Mutating a helical minibinder against a Geodermatophilaceae STAS domain protein

The starting design was a helical minibinder of 74 residues, modelled with its second and third helices lying against a STAS domain-containing protein from Geodermatophilaceae. None of these binders was made or assayed, so every structure and outcome here is a computed prediction.

Target sequence: MTTSISTAHGAPLGGIDLVDGEDGPVLRLRGEIDTAAVAAWDAAGTSLDRAPVAVDVSGTTFLDCRGLRLLVRATEATRRTGRLPELRRPSRSVRRLVDLTGAAPLFATVA

Starting binder sequence: SEEVLREIEERLDSEDLDVDDLLEIFVELIEEVSNSSVIEELRSKARFLFISGRRDEFPAYREFLRRVIRRLRQ

Predicted structure:
């Protein structure tokens, strides 16, 4: 049985999932986080019983304002407790987007 | 480039424009502008829109962005 290639051109090339981390839930982004990826996450209705303490973007190849605003929404509860959620391993392009949009103060950026 | 500006202008005039679409236009225009004061004005407005998410300022944003596009074409 042949394994499906989920990252091929023309197919869904990215995704968002919630994984368990040592210090709490981590929102993990992989591949191209476009409108379809954001819509799929929203449609899945993933329960955030505990808000993510971090967002790991190390596997991200594309992120735009829509995806970044999703990250802000998903981490709002953590900020409301007085904690700054981590933004882990942003690429140069993600760092630039965060700077351009003024979102940098909403995260603790970790290389 | 004129092709990029034309595509941005078409998107700017879309009836279904949402906050994220408008933010992307701001970010894309920042890539096209070389004047530092125009860049900072674009960033300031984009940051406010990003944080607020308010749609009641859309006509003002559209007019401002159209002015930026016109200036780039001169």
């Amino acid at each position: 049985m042949t394994t499906s290639i989920s990252t091929a051109h023309g197919a869904p090339l990215g995704g968002i999932d919630l994984v368990d981390g040592e210090d709490g839930p981590v929102l993990r982004l992989r591949g191209e986080i476009d409108t379809a990826a954001v819509a799929a996450w929203d449609a899945a209705g993933t329960s955030l019983d505990r808000a993510p303490v971090a967002v790991d973007v190390s596997g991200t190849t594309f992120l735009d304002c829509r995806g970044l605003r999703l990250l802000v929404r998903a981490t709002e509860a953590t900020r409301r407790t007085g904690r700054l959620p981590e933004l882990r391993r942003p690429s140069r392009s993600v760092r630039r987007l965060v700077d351009l949009t003024g979102a940098a103060p909403l995260f603790a950026t970790v290389a | 480039s004129e092709e990029v500006l034309r595509e941005i202008e078409e998107r700017l005039d879309s009836e279904d424009l949402d906050v994220d679409d408008l933010l992307e236009i701001f970010v894309e225009l920042i890539e096209e502008v070389s004047n530092s004061s125009v860049i900072e004005e674009l960033r300031s407005k984009a940051r406010f829109l990003f944080i607020s998410g308010r749609r009641d300022e859309f006509p003002a944003y559209r007019e401002f962005l159209r002015r930026v596009i016109r200036r780039l074409r001169q």

Around the start of helix 2, the binder's Asp18, Asp20 and Asp21 formed salt bridges with the target's Arg66, and Asp20 also reached Arg69. Val19 lay against Arg69, Leu23 and Glu24 against Cys65, Val27 against Leu97 and Ile30 against Leu100, while Glu31 paired with Arg96. From helix 3, Arg43 and Arg47 paired with the target's Asp99, and Phe50 sat among Leu68, Arg69, Val72, Thr101 and Ala103. Throughout, residues numbered up to 51 are the binder's, and those from 64 onward are the target's. Each mutant was built on the running best and compared with it.

1. With D18I+D20P, computed binding went down. Both aspartates, one in the loop and one early in helix 2, had paired with the target's Arg66. Ile18 only grazed that arginine, and Pro20 rested against it but could not replace the salt bridges to Arg66 and Arg69. Removing negative charge from beside these arginines was the likely cost.

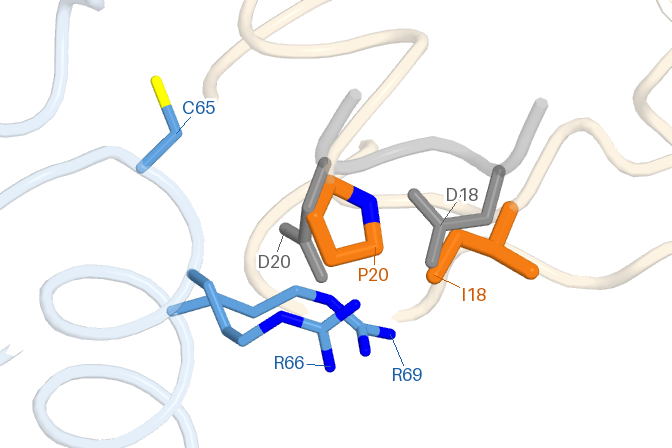
D18I+D20P near the target's Cys65, Arg66 and Arg69, with old side chains in gray, new ones in orange and target residues in blue. In every panel, a dashed line is a polar contact in that particular model; the text goes by what most predictions agree on, which may be fewer bonds.

2. V27K+R43D was predicted to be severely damaging. Val27 had lain against the target's Leu97, and Arg43 had paired with Asp99, but the mutant could not be placed reliably on the target. A lysine facing a leucine and an aspartate facing another aspartate were both plausible culprits.

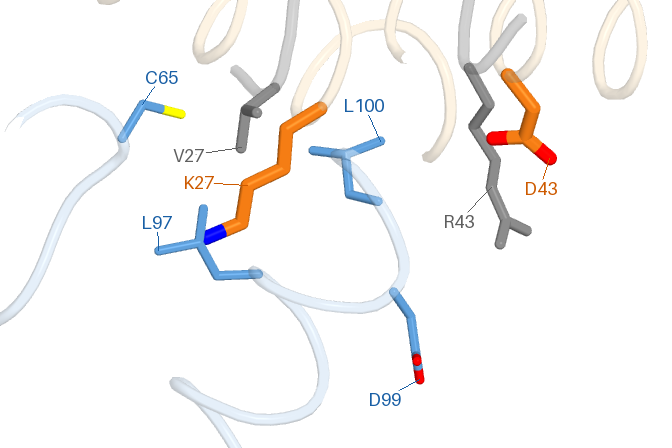
V27K+R43D with the target's Leu97, Asp99 and Leu100.

3. Computed binding fell sharply for L23E+E24T. Glu23 kept the leucine's contact with the target's Cys65 and even added a salt bridge to Arg69. The shorter Thr24, however, scarcely reached Cys65, giving up the packing and the hydrogen bond that Glu24 had made to its backbone. That loss, or the cost of tucking a charge into the place of a leucine, may have outweighed the new ion pair.

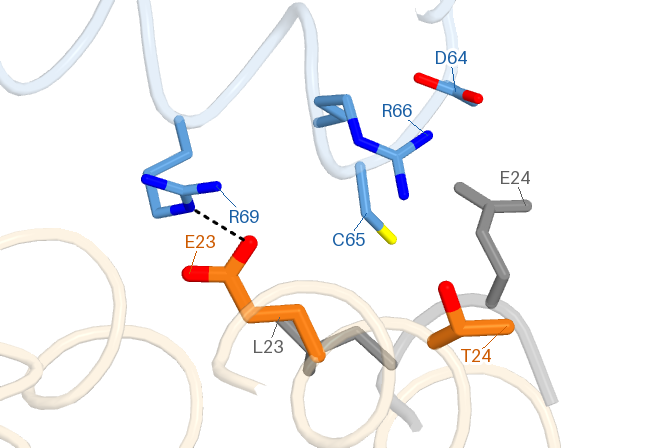
L23E+E24T beside the target's Asp64, Cys65, Arg66 and Arg69.

4. The mutant D18L+V19I+E24D lowered computed binding. Leu18 made no lasting contact in place of the salt bridge to Arg66, while Ile19 leaned on Arg69 as the valine had. Asp24 kept the charge of the glutamate but, one methylene shorter, lost the hydrogen bond to the Cys65 backbone. Reach may therefore matter at position 24, although it did not change alone.

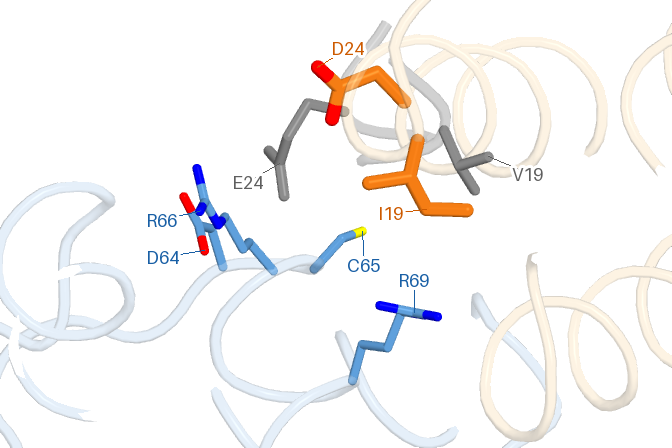
V19I and E24D with the target's Asp64, Cys65, Arg66 and Arg69.

5. E31Q+K45I was predicted to be damaging. On helix 2, Gln31 traded the salt bridge to the target's Arg96 for a neutral hydrogen bond and settled against Leu100. Position 45, on helix 3, made no consistent contact as lysine or isoleucine. Farther away, Glu24 lost its hydrogen bond to Cys65. The contacts did not single out either mutation.

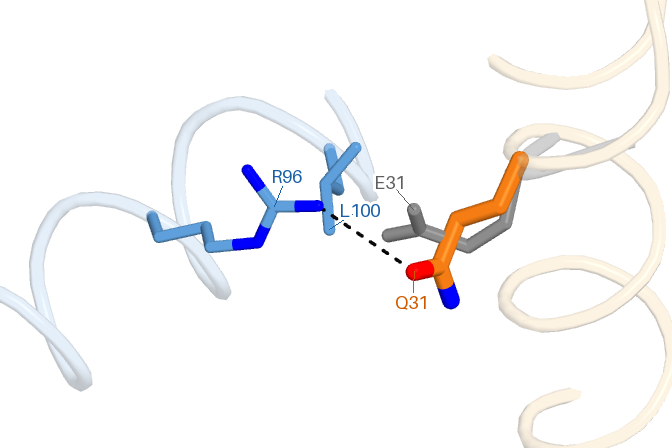
E31Q near the target's Arg96 and Leu100, with the old binder superposed on the new pose.

6. For L23I+E31N+R47D, computed binding went down. Ile23 still met the target's Cys65, and Asn31 hydrogen-bonded to Arg96 in place of the salt bridge. Asp47 gave up the arginine's salt bridge and hydrogen bond to Asp99 and only brushed Thr101 and Gly102. A carboxylate was probably a poor match for this acidic and otherwise nonpolar stretch of the target.

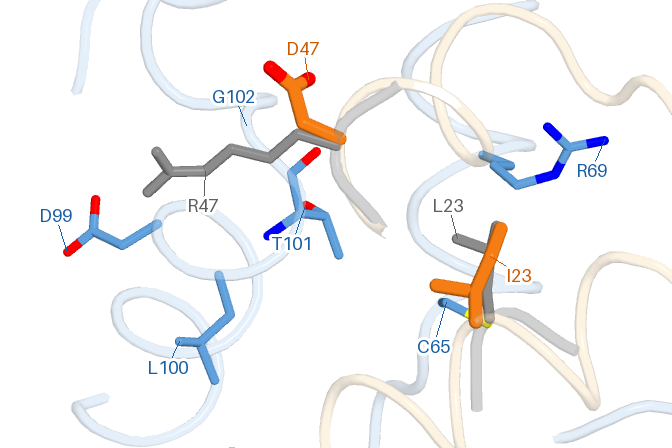
L23I and R47D with the target's Cys65, Arg69 and Asp99 through Gly102.

7. The pair E31Q+S36D reduced computed binding. This time Gln31 hardly engaged the target's Arg96, so little replaced the salt bridge. Position 36, on helix 3, stayed clear of the target before and after. The weakened link to Arg96 could have contributed, but an indirect effect of Asp36 could not be excluded.

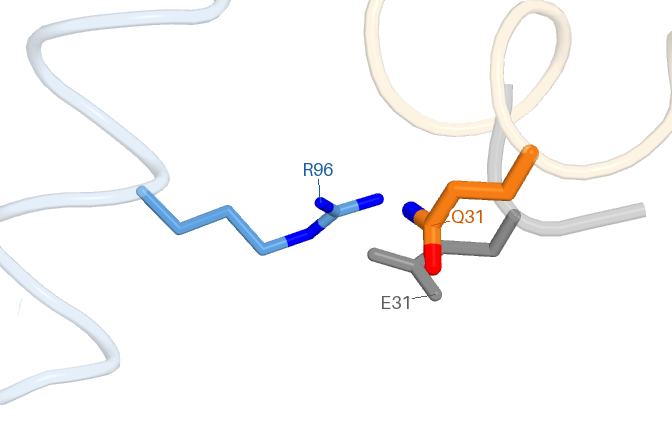
E31Q opposite the target's Arg96.

8. L23V+R47Y was predicted to be damaging. The smaller Val23 stayed on the target's Cys65, although nearby Val19 came away from Arg69. Tyr47 lay against Gly102 without the arginine's bonds to Asp99 or its packing on Thr101. The ring may have suited this spot poorly, or the valine may have filled its space less well.

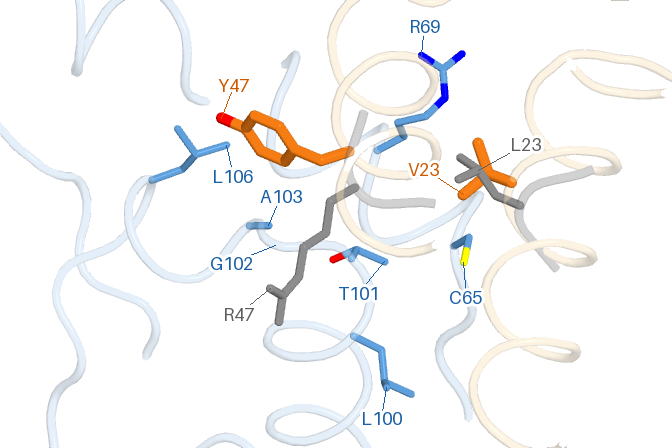
L23V+R47Y with target residues including Cys65, Arg69, Thr101 and Gly102.

9. With E24L alone, computed binding dropped steeply, and no dependable binding mode emerged. Glu24 had sat close to the like charge of the target's Asp64, which might look like a flaw. But it had also hydrogen-bonded to the backbone of Cys65, at the start of a target helix, where exposed amide groups welcome a carboxylate. Leucine cannot accept such a bond, which probably explained the result.

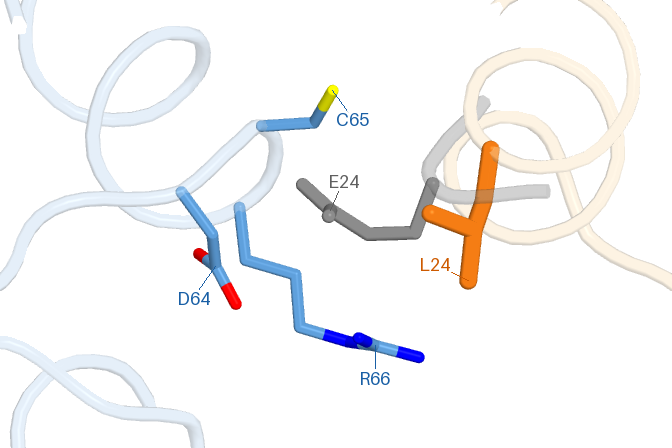
E24L beside the target's Asp64, Cys65 and Arg66.

10. The single mutation D21F was predicted to be highly damaging. Asp21, on helix 2, had formed a salt bridge with the target's Arg66, and with phenylalanine there the model found no convincing placement for the binder. Lost charge or the added bulk of the ring could have been responsible, but there were no trustworthy new contacts to tell which.

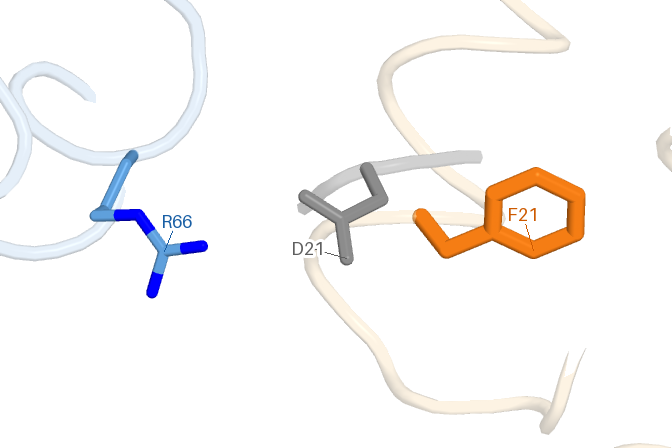
D21F next to the target's Arg66.

11. Computed binding went down with D20Y+V27L+F50W. Tyr20 lay against the target's Arg66 and Arg69 without the aspartate's salt bridges, and Leu27 shifted from Leu97 to Leu100 and Thr101. Trp50 kept the phenylalanine's neighbours, reached Cys65 and hydrogen-bonded to the Thr101 backbone. Broader contact did not translate into a gain, perhaps because of the lost charge or because the indole crowded its site.

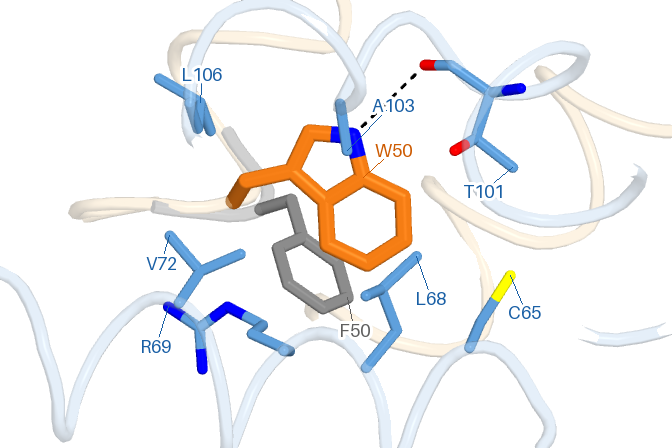
F50W among the target's Leu68, Arg69, Val72, Thr101 and Ala103, with the old binder superposed on the new pose.

12. L23R+F50I brought a large fall in computed binding and left the binder's position uncertain. Leu23 had covered the target's Cys65, and Phe50 had occupied the largely nonpolar patch around Leu68 and Val72. An arginine at 23 would bring positive charge near Arg69, while a beta-branched isoleucine at 50 might fit the patch badly. Their effects could not be separated.

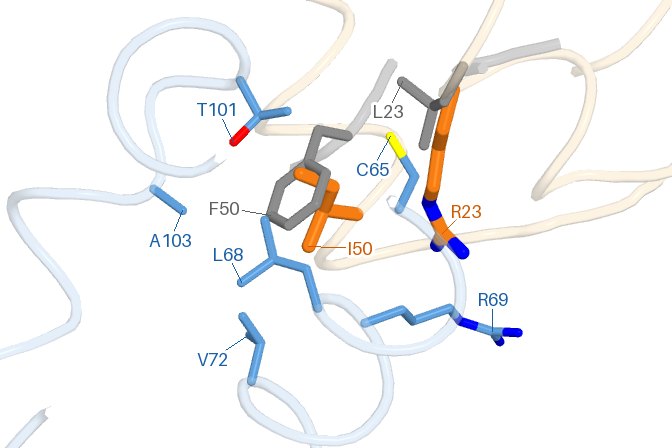
L23R+F50I with the target's Cys65, Leu68, Arg69 and Val72.

13. D18M+V19Y+D20Q was predicted to be severely damaging, and this mutant also lacked a reliable pose. It removed the acids at 18 and 20 that had paired with the target's Arg66 and put a large ring where Val19 had touched Arg69. As in mutant 1, neutralizing this end of helix 2 probably hurt, and the tyrosine may have added crowding.

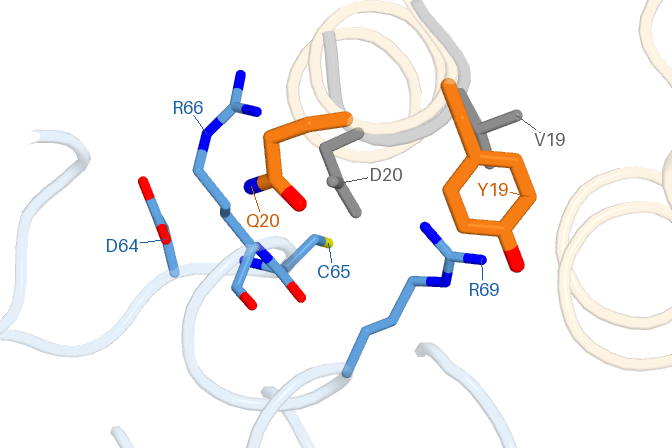
V19Y and D20Q near the target's Arg66 and Arg69, with the mutant superposed on the earlier design's pose.

14. With F50L alone, computed binding went up sharply, and the mutant became the running best. Leu50 kept the contacts with the target's Leu68, Arg69, Val72 and Ala103 but let go of Thr101. On helix 2, Val27 and Glu31 now rested on Leu100, suggesting that the smaller side chain let the binder seat itself better. The salt bridges from Asp18 and Asp21 to Arg66 disappeared, so neither seemed essential in itself.

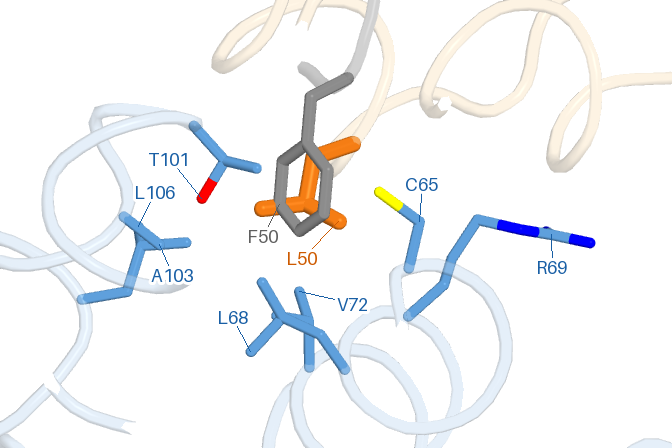
F50L among the target's Leu68, Arg69, Val72, Thr101 and Ala103.

15. E31Q+R43Q+R47V was predicted to be advantageous, and all of it was carried forward alongside Leu50. Gln31 hydrogen-bonded to the target's Arg96 and stayed on Leu100. Gln43 exchanged the salt bridge to Asp99 for a closer fit along the chain, bonding to the backbones of Asp99 and Leu100 and lying against Thr101 and Gly102. Val47 kept the contact with Gly102, by then the arginine's main packing partner. Shorter, neutral side chains may have suited this surface, but none was isolated, and E31Q had also appeared in mutants 5 and 7.

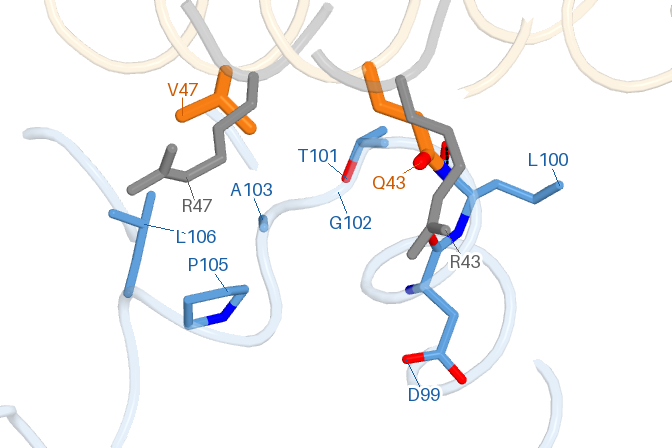
R43Q and R47V against the target's Asp99 through Ala103, Pro105 and Leu106.

16. Adding A46M+L49I raised computed binding, giving a new running best. On helix 3, Ala46 had scarcely reached the target's Thr101, whereas the longer, flexible Met46 packed against it. Position 49 only skimmed Arg69 as either leucine or isoleucine. Filling the space beside Thr101 was the likelier source of the gain, though the pair was not separated, and Ile30 and Ile51 loosened from Leu100 and Leu106, respectively.

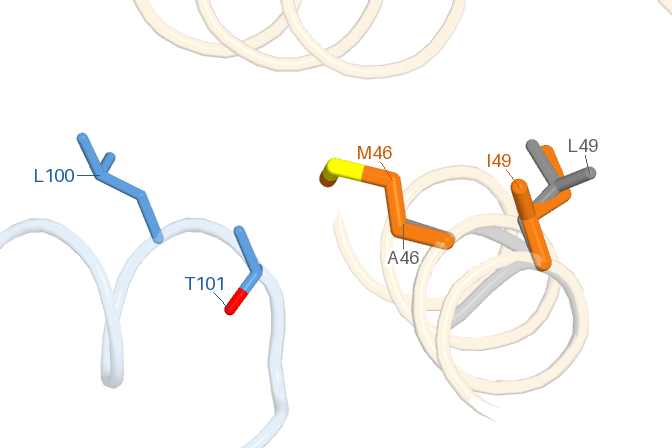
A46M+L49I with the target's Leu100 and Thr101.

17. I30V+V38I+I51T was predicted to be tolerated, leaving computed binding about the same, and was not kept. Val30 rested on the target's Leu100, which the isoleucine had by now only grazed, and position 38 remained away from the target. Thr51 lost the backbone hydrogen bond to Arg73 and lightly touched Val72, Arg73, Glu76 and Leu106. Small gains and losses may have cancelled.

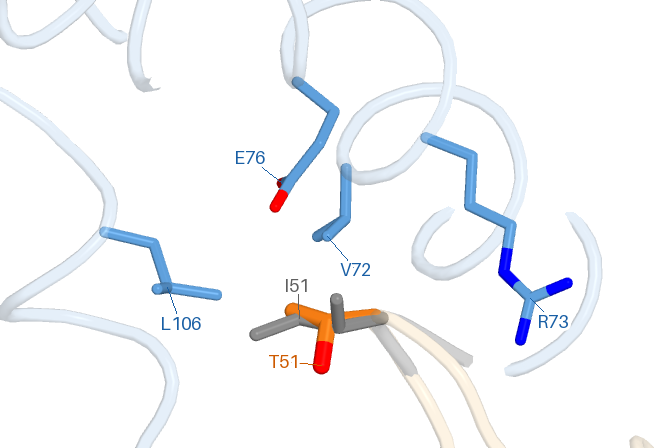
I51T near the target's Val72, Arg73, Glu76 and Leu106.

18. For E24L+L50Q, computed binding went far down. Leu24 lost the hydrogen bond to the target's Cys65 and hardly met it at all. Gln50 kept Val72 and gained a backbone hydrogen bond to Arg69, but no longer packed against Leu68 or Arg69. A polar amide was probably ill suited to this patch, although E24L alone had been very damaging in mutant 9 and might account for much of the fall.

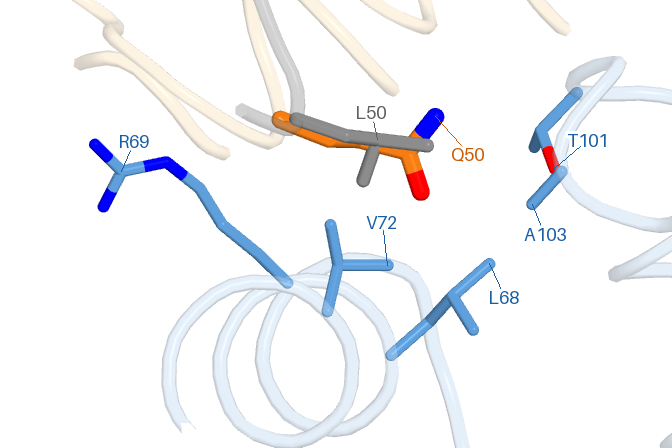
L50Q among the target's Leu68, Arg69, Val72, Thr101 and Ala103.

The best design overall was mutant 16, carrying E31Q+R43Q+A46M+R47V+L49I+F50L. Its predicted binding was far better than that of the starting design, and its interface was modelled with confidence.

Final binder sequence: SEEVLREIEERLDSEDLDVDDLLEIFVELIQEVSNSSVIEELQSKMVFILISGRRDEFPAYREFLRRVIRRLRQ

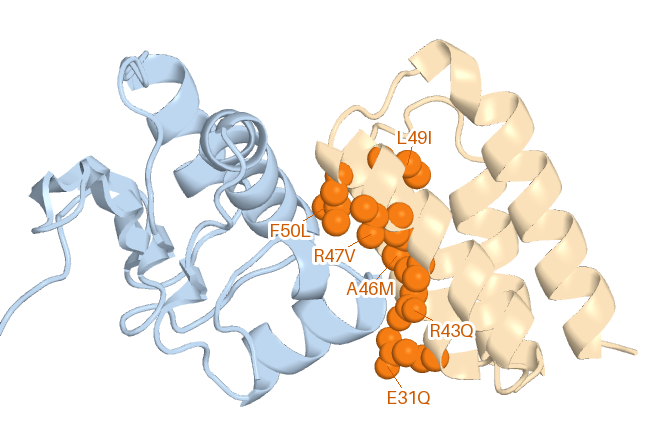
The whole final complex, with the target in pale blue, the binder in pale orange and the side chains that differ from the start as orange spheres.

Against this target, the predictions favored an acidic start to helix 2, with Asp20 between the target's Arg66 and Arg69 and a full-length glutamate at 24 bonding to the Cys65 backbone. Nonpolar Val19, Leu23 and Val27 covered Arg69, Cys65 and Leu97. On helix 3, the clearest preference was for leucine over phenylalanine at 50, against Leu68, Arg69 and Val72. Glutamines at 31 and 43, hydrogen-bonding to Arg96 and the Asp99–Leu100 backbone, and nonpolar Met46 and Val47 along Thr101, Gly102 and Leu106 were favored as parts of combinations. The predictions argued against shortening Glu24 or making it hydrophobic, placing phenylalanine at 21, and stripping the acids facing Arg66. With less certainty, since they came with other mutations, they also disfavored charges at 23 or 27, acids near Asp99, and a bulkier, beta-branched or polar side chain at 50.